# Mutating a nanobody against hydrogenase 3 maturation protease

The target is hydrogenase 3 maturation protease from Pseudomonadota: MTGVIFTVGNSLMGDDGAGPLLAELLEANPAAGWSVIDGGATPENVMHCVRAENPDRVLLIDAADMQLPPGTVCRIEEADVAKQFLITTHAIPLDILIASLRETVPLVTFVGIQPAVVTFYGEMTPSVKAGVEGLHRSLIQETNPDDLPTVAERHEEKSVTEV

The starting nanobody, numbered sequentially rather than by an antibody scheme: QVQLVESGGGLVQAGGSLRLSCAASGSLFGVIVSGWYRQAPGKQRELVAAIIYGYGTEYADSVKGRFTISRDNAKNTVYLQMNSLKPGDTAVYYCNLGIETGGKQTEYWGQGTQVTVSS

Here is the predicted structure of the unmutated complex.
Amino acid sequence: MTGVIFTVGNSLMGDDGAGPLLAELLEANPAAGWSVIDGGATPENVMHCVRAENPDRVLLIDAADMQLPPGTVCRIEEADVAKQFLITTHAIPLDILIASLRETVPLVTFVGIQPAVVTFYGEMTPSVKAGVEGLHRSLIQETNPDDLPTVAERHEEKSVTEV
Amino acid sequence: QVQLVESGGGLVQAGGSLRLSCAASGSLFGVIVSGWYRQAPGKQRELVAAIIYGYGTEYADSVKGRFTISRDNAKNTVYLQMNSLKPGDTAVYYCNLGIETGGKQTEYWGQGTQVTVSS
């Protein structure tokens, strides 16, 4: 299995730098079986690099408003994908990017990181930074990405723990 | 490399209007931010307006409803339309572009154009 971790985000926009931070961490300490491509704010401009690797799987990593505590990391299923949940840093809507990847990549998994503050020239918040670092650790420890909770599962956990 | 040249500054009476232009040349692929900043004497440079790829526009609270940022891609020019000008808008105005290449971001700045609003 060959995989690509494809990160998206704008480092100038506070917590929207989550994807780029993950790419930086993976460049310094790689995860076995995964290469990393930092799509930055213009992922559509580097999709050819992703396709050129001919991967069996792509993990698409982006900050996404999932209405969860900041720094929460979830696998996002198609039923969860809506424009109002996604903070996008490019001209192409993220659903179009995913559909384009699926034309040649057998398995595309979307992983969201819940932002707290997305402001121009803002700093990344500690909770989001911790979430990114936790995701990095799980990837280098070869945790199966399918073991990440879905957005729906995280919302169920949130309801139960409010006692 | 990218070069930015501002124009359109000058002296204007309070309540008047000016349009600033920022002509960009060079390697303009991957622009992710187009912005205007200003600096008054003895103050730090502050954001006035920005077009942020994927997010739209942002304005400083002090200029909302009076200033409009726009971009003409065919001319590689960023504009700042300044209406209802106040003496407090007096400053040197700077154009800024952020460009992303392969995940690396680089900022470019113009030399500035003076705007003076008389009361």

All the structures and outcomes here are computed predictions, not laboratory measurements.

## G54N and Y55W

True or false: G54N with Y55W strengthens predicted binding to the target.

Prediction: False; binding gets much weaker.

In the starting nanobody, our working design, both positions lie in the CDR2 loop. Gly54 only brushes the target's Thr89 and His90, while Tyr55 rests against its Met13, Asp16 and Val118 and hydrogen-bonds to Asp16. The mutant cannot be placed reliably on the target. Tryptophan is bulkier than tyrosine and lacks its hydroxyl, which may matter, but either mutation could be responsible.

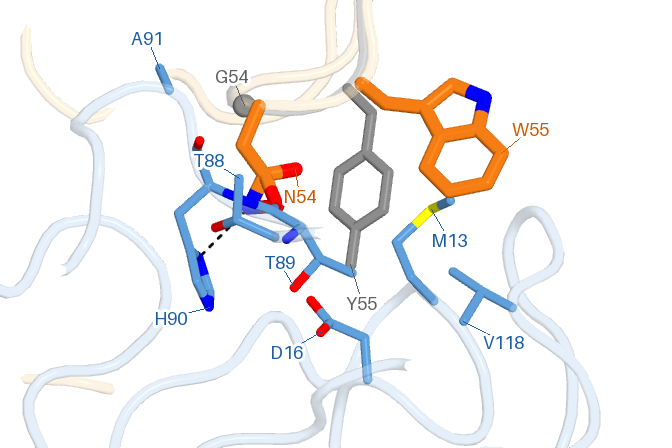
Y55W and G54N near the target's Met13, Asp16, His90 and Val118, with old side chains in gray, new ones in orange and target residues in blue. Here and below, any dashes link polar atoms that lie close in one sampled model; only those that persist from model to model count as bonds in the text.

## F29H

What's the verdict on F29H?

Prediction: Unfavorable, with weaker binding.

The binder's Phe29, in CDR1, lies against the target's Asn45. Histidine makes no lasting contact with the target. Its smaller, more polar ring probably covers this spot less well, so the working design keeps phenylalanine.

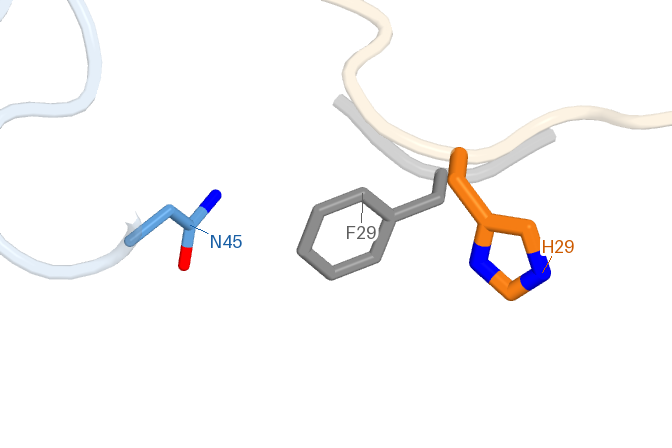
F29H beside the target's Asn45.

## Y53V

Which direction does the predicted affinity move with Y53V?

Prediction: Sharply downward.

Tyr53 in CDR2 touches the target's Ala41, Thr42 and Ala91 and hydrogen-bonds to Glu44. Valine, short and unable to form that bond, keeps only Ala41. The binder's Phe29 also leaves Asn45, and its Glu100 no longer nestles against the target's Gly40 and Ala41. New contacts with the target's Leu12 and Phe120 evidently do not compensate for losing a long, polar-tipped side chain.

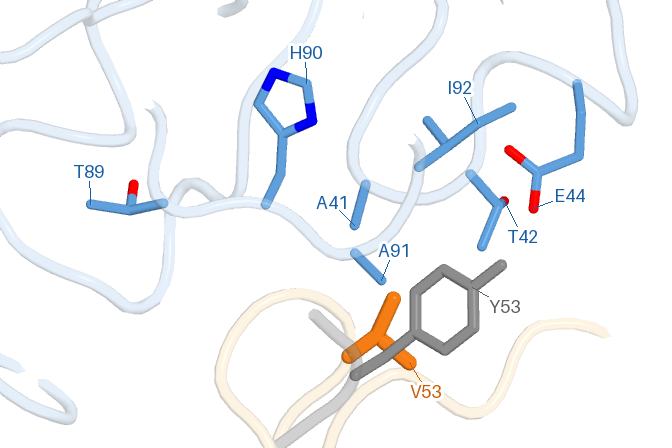
Y53V among the target's Ala41, Thr42, Glu44 and Ala91.

## Y55K

Should Y55K be avoided?

Prediction: Yes, binding drops.

Lysine might seem a natural partner for the target's acidic Asp16. Instead it abandons the site Tyr55 occupied, hydrogen-bonding to the backbone of the target's Thr89 and leaning on His90. The whole nanobody shifts: its Val33 and Leu47 trade the target's Phe120 for Met13 and Tyr121, respectively. A flexible, charged chain appears to be a poor substitute for the aromatic ring.

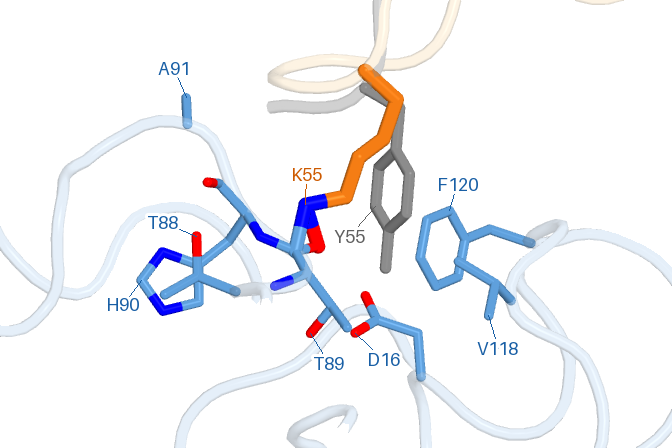
Y55K with the target's Asp16, Thr89, His90 and Val118.

## Y55L

In what direction, if any, would Y55L move predicted binding?

Prediction: Downward.

Leucine preserves Tyr55's hydrophobic contact with the target's Met13 but gives up Val118 and Asp16, hydrogen bond included. Elsewhere, the binder's Gln105 gains a hydrogen bond to the target's Ser11, while its Glu107 loses one to Tyr121 and its Phe29 leaves Asn45. Hydrophobicity alone seems insufficient at position 55, where tyrosine also supplies reach and a hydroxyl.

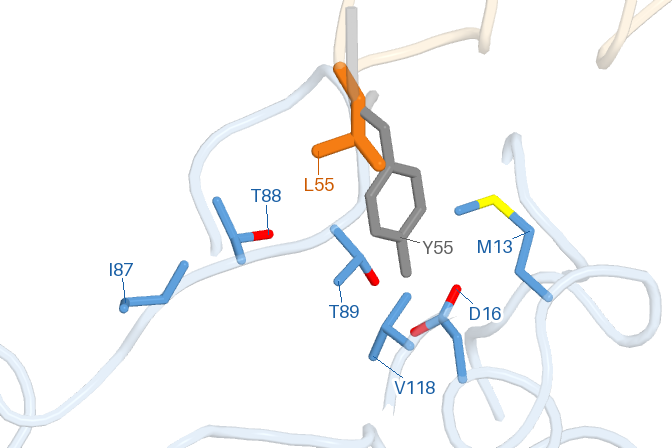
Y55L near the target's Met13, Asp16 and Val118.

## Y55L and G103E

Does predicted binding survive Y55L with G103E intact?

Prediction: No, it weakens greatly.

The working design still has Tyr55, and its Gly103 in CDR3 just grazes the target's Asp38. With both replaced, no dependable binding arrangement emerges. Y55L alone is less damaging, so the glutamate probably adds a cost, perhaps by bringing negative charge near Asp38 or by restricting a loop that needs glycine's freedom.

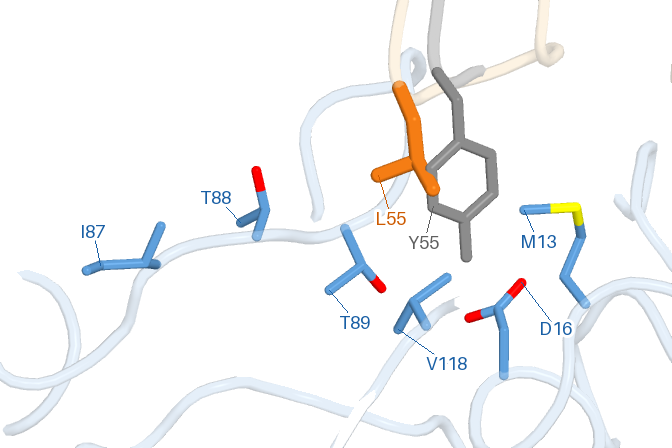
The Y55L mutation of this pair, near the target's Met13, Asp16 and Val118.

## Y53I and E58D

True or false: Y53I with E58D improves predicted binding.

Prediction: False; binding gets weaker.

Isoleucine at binder position 53 only skims the target's Asn10, Ala41 and Thr42, and the hydrogen bond to Glu44 is gone. Position 58, also in CDR2, stays at the fringe of the target's Phe120 whether it holds glutamate or aspartate. Given the Y53V result, the missing tyrosine is the likelier cause, though this pair cannot separate the effects.

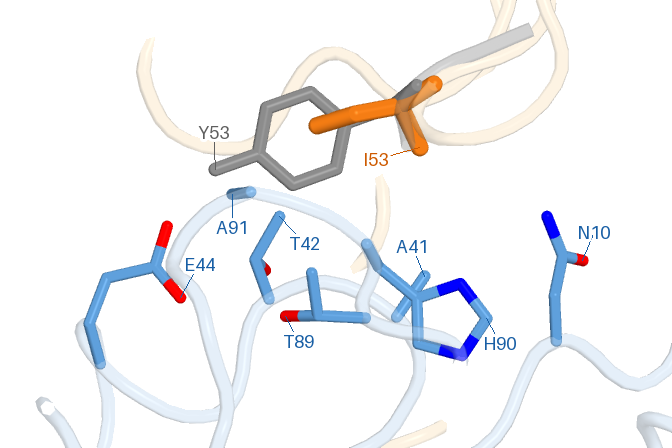
Y53I near the target's Asn10, Ala41, Thr42 and Glu44.

## F29H and Q105S

What's the verdict on F29H combined with Q105S?

Prediction: Strongly unfavorable, with much weaker binding.

Histidine again loses Phe29's contact with the target's Asn45. In CDR3, serine retains Gln105's contact with the target's Leu12 and adds a hydrogen bond to Ser11, while the binder's Asn96 gains one to Tyr121. Yet the pair fares worse than F29H alone. The contacts do not explain the extra loss, a reminder that added hydrogen bonds need not improve a design.

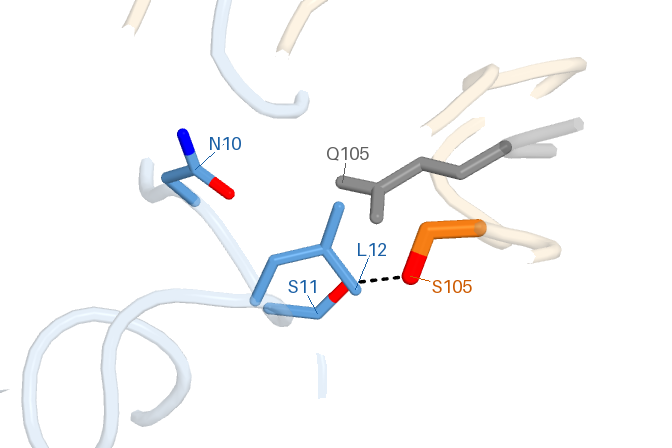
Q105S beside the target's Asn10, Ser11 and Leu12.

## G54Y

Which way does the modelled affinity move with G54Y?

Prediction: Steeply downward.

Where the binder's Gly54 has only a glancing contact with the target's Thr89 and His90, tyrosine settles against Ala91. The binder's Val33 also picks up the target's Leu12. These gains do not account for the decline; one possibility is that so large a ring strains CDR2 or the neighboring target loop.

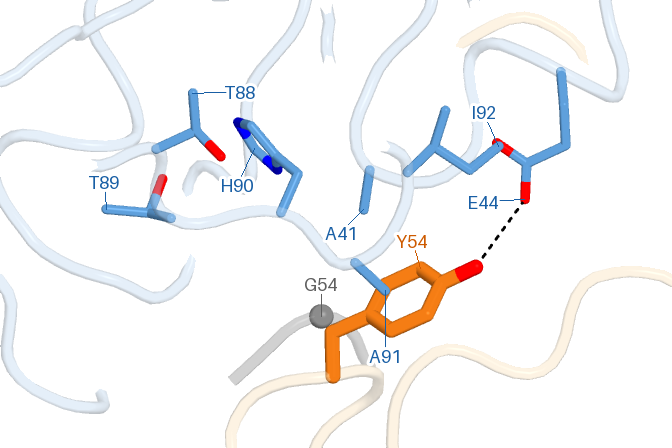
G54Y near the target's Thr89, His90 and Ala91.

## G103F

Should G103F be avoided?

Prediction: Yes, binding drops a great deal.

Phenylalanine reaches the target's Ile37, Val46 and Cys49, a hydrophobic patch that Gly103 leaves untouched. The binder's Val33 gains the target's Leu12, while its Phe29 loses Asn45. The new packing looks attractive, but CDR3 may depend on glycine's small size or backbone flexibility here.

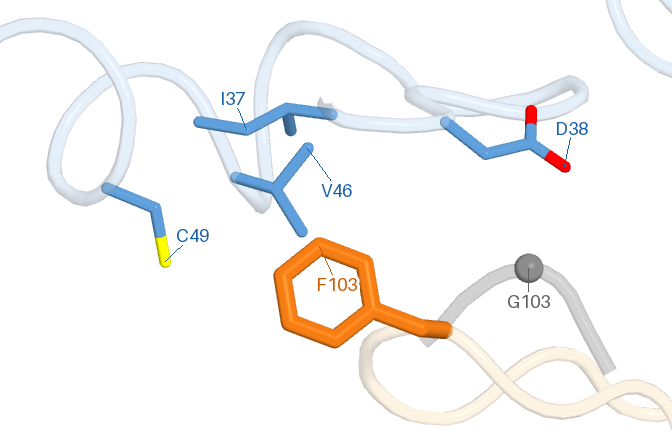
G103F with the target's Ile37, Asp38, Val46 and Cys49.

## I32L and Q105R

In what direction, if any, would I32L with Q105R move predicted binding?

Prediction: Far downward.

The binder's Ile32, in CDR1, lightly contacts the target's Asn10, Leu12, Ala41 and Thr42, and its Gln105 sits against Leu12. The mutant has no trustworthy placement on the target. Leucine's different branching could disturb CDR1, or arginine's length and charge could be awkward beside Leu12; neither is tested alone.

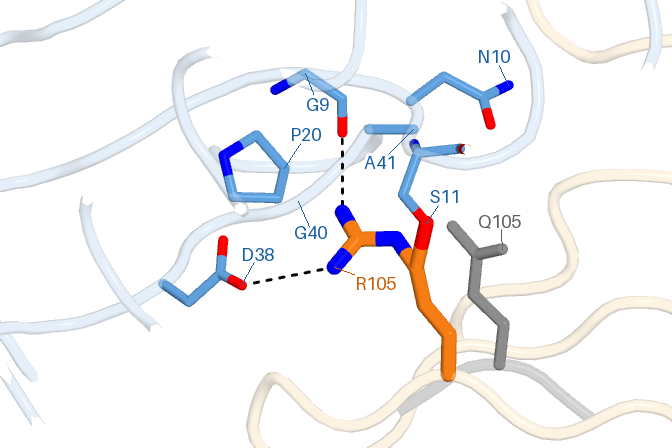
Q105R near the target's Asn10, Ser11, Asp38 and Gly40.

## G54T and E107D

Does predicted binding survive G54T with E107D intact?

Prediction: Yes, and it improves.

Threonine turns Gly54's faint contact into a hydrogen bond with the backbone of the target's His90. Next door, the binder's Tyr55 gains contact with His90 while Tyr53 releases Ala91, and Val33 reaches the target's Leu12. In CDR3, the shorter Asp107 loses Glu107's hydrogen bond to the target's Tyr121 and finds no regular partner.

A compact, polar side chain may suit position 54 where tyrosine's bulk does not. Still, the gain belongs to the pair, since neither mutation is isolated. Both enter the working design.

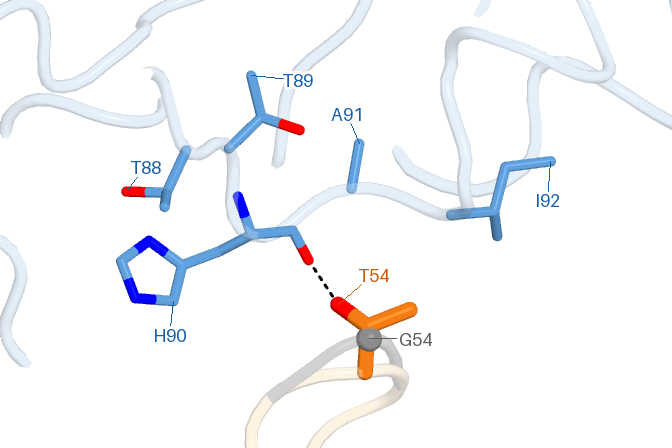
G54T beside the target's Thr89, His90 and Ala91.

## E100A

True or false: E100A strengthens predicted binding in the updated working design.

Prediction: False; binding gets far weaker.

Glu100 in CDR3 lies against the target's Gly40 and Ala41, and hydrogen-bonds to the backbone of Ala41 and Thr42 and to the Thr42 side chain. A carboxylate is well suited to accepting bonds from backbone NH groups and a hydroxyl. Alanine has no such group, and the complex can no longer be modelled with confidence, suggesting that Glu100 is an anchor.

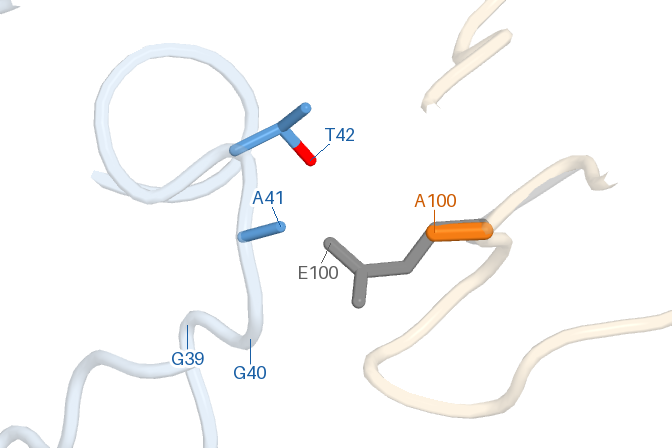
E100A at the target's Gly39, Gly40, Ala41 and Thr42.

## G103R and Q105W

What's the verdict on G103R with Q105W?

Prediction: Very unfavorable, with much weaker binding.

Gly103 sits at the edge of the target's Asp38 and Gly40; arginine forms salt bridges with Asp38 and Glu27. Tryptophan keeps Gln105's contact with the target's Leu12. However, the binder's Glu100 loses its close fit against Gly40 and Ala41, and its Val33 leaves Leu12. One or both large side chains may disturb CDR3 at a cost the salt bridges cannot repay.

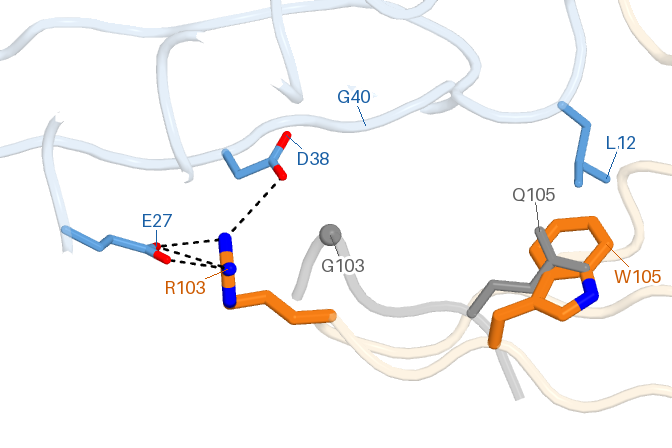
G103R and Q105W with the target's Leu12, Glu27, Asp38 and Gly40.

## I52L and G103A

Which direction does the predicted affinity take with I52L and G103A?

Prediction: Sharply downward.

Ile52 in CDR2 fits against the target's hydrophobic Met13 and Phe120. Leucine merely rearranges those side-chain atoms, and alanine adds just a methyl group to the binder's Gly103, yet the mutant finds no convincing fit. Either position may be sensitive to small changes in shape, and both stay as they are.

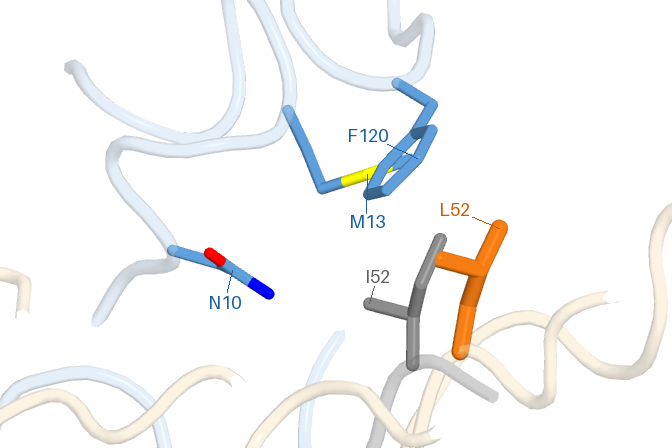
I52L near the target's Asn10, Met13 and Phe120.

## G98I

Should G98I be avoided?

Prediction: No, it boosts binding.

Gly98 in CDR3 has no consistent contact with the target. Isoleucine reaches the target's Leu12, and the binder's Gln105 gains a hydrogen bond to Ser11. In exchange, the binder's Val33 leaves Leu12, its Ile32 loses contact with Ala41, and its framework Tyr37 loses a hydrogen bond to Tyr121. Covering the nonpolar leucine with another nonpolar side chain plausibly outweighs those losses. G98I joins the working design.

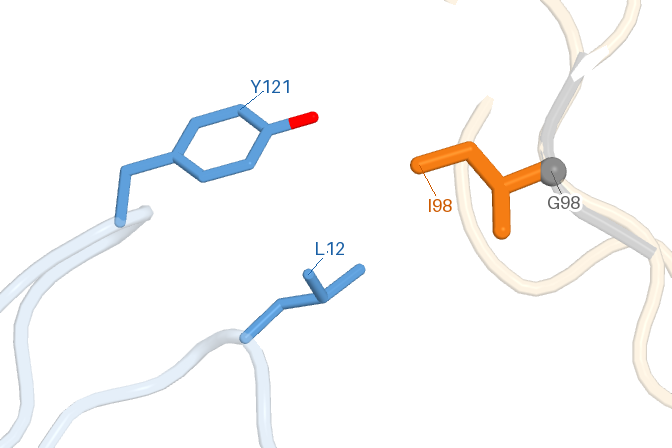
G98I with the target's Leu12 and Tyr121.

## I52S

In what direction, if any, would I52S move predicted binding?

Prediction: Steeply downward.

Small, polar serine replaces the binder side chain that spans the target's Met13 and Phe120, and no reliable complex results. This time position 52 changes alone, which suggests that it needs hydrophobic bulk. Ile52 stays.

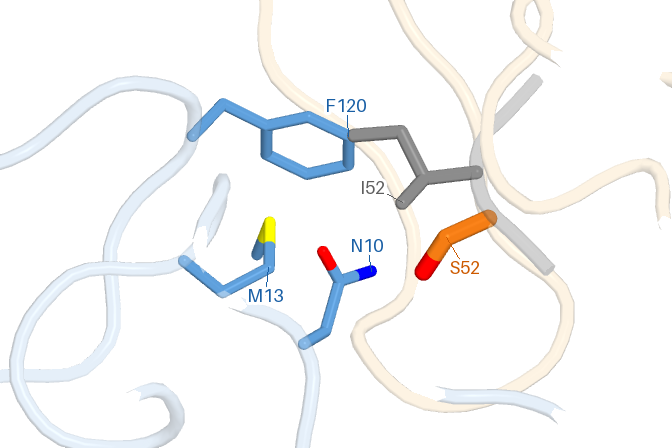
I52S near the target's Asn10, Met13 and Phe120.

## What this target wants from a binder

The best design carries G54T, G98I and E107D. It has a confidently modelled interface and is predicted to bind much better than the starting nanobody.

Its sequence is: QVQLVESGGGLVQAGGSLRLSCAASGSLFGVIVSGWYRQAPGKQRELVAAIIYTYGTEYADSVKGRFTISRDNAKNTVYLQMNSLKPGDTAVYYCNLIIETGGKQTDYWGQGTQVTVSS

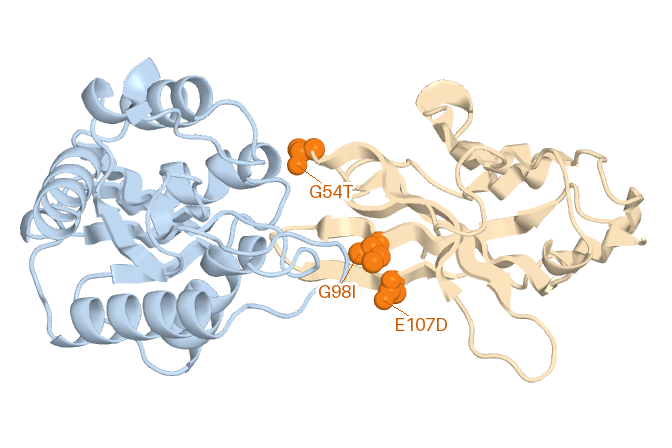
The final complex, with the target in pale blue, the binder in pale orange and side chains that differ from the start as orange spheres.

The predictions favor hydrophobic cover for the target's Leu12, Met13 and Phe120. The binder's Ile52 spans Met13 and Phe120, with Val33, Leu47 and Ala50 also meeting Phe120. Ile98 covers Leu12 alongside Gln105, which hydrogen-bonds to the target's Ser11.

They also favor well-placed polar groups: the binder's Glu100 against the target's Ala41 and Thr42, and tyrosines at 53 and 55, whose rings provide packing while they bond to the target's Glu44 and Asp16. Phenylalanine suits binder position 29, beside the target's Asn45. A small threonine at 54 reaches the backbone of the target's His90, though its benefit is seen only together with E107D.

The predictions argue against replacing either tyrosine with an aliphatic side chain, shrinking Ile52 or Glu100, or putting a large ring at 54. Gly103 is best left alone: every mutant that changes it fares far worse, even those that gain hydrophobic contacts or salt bridges.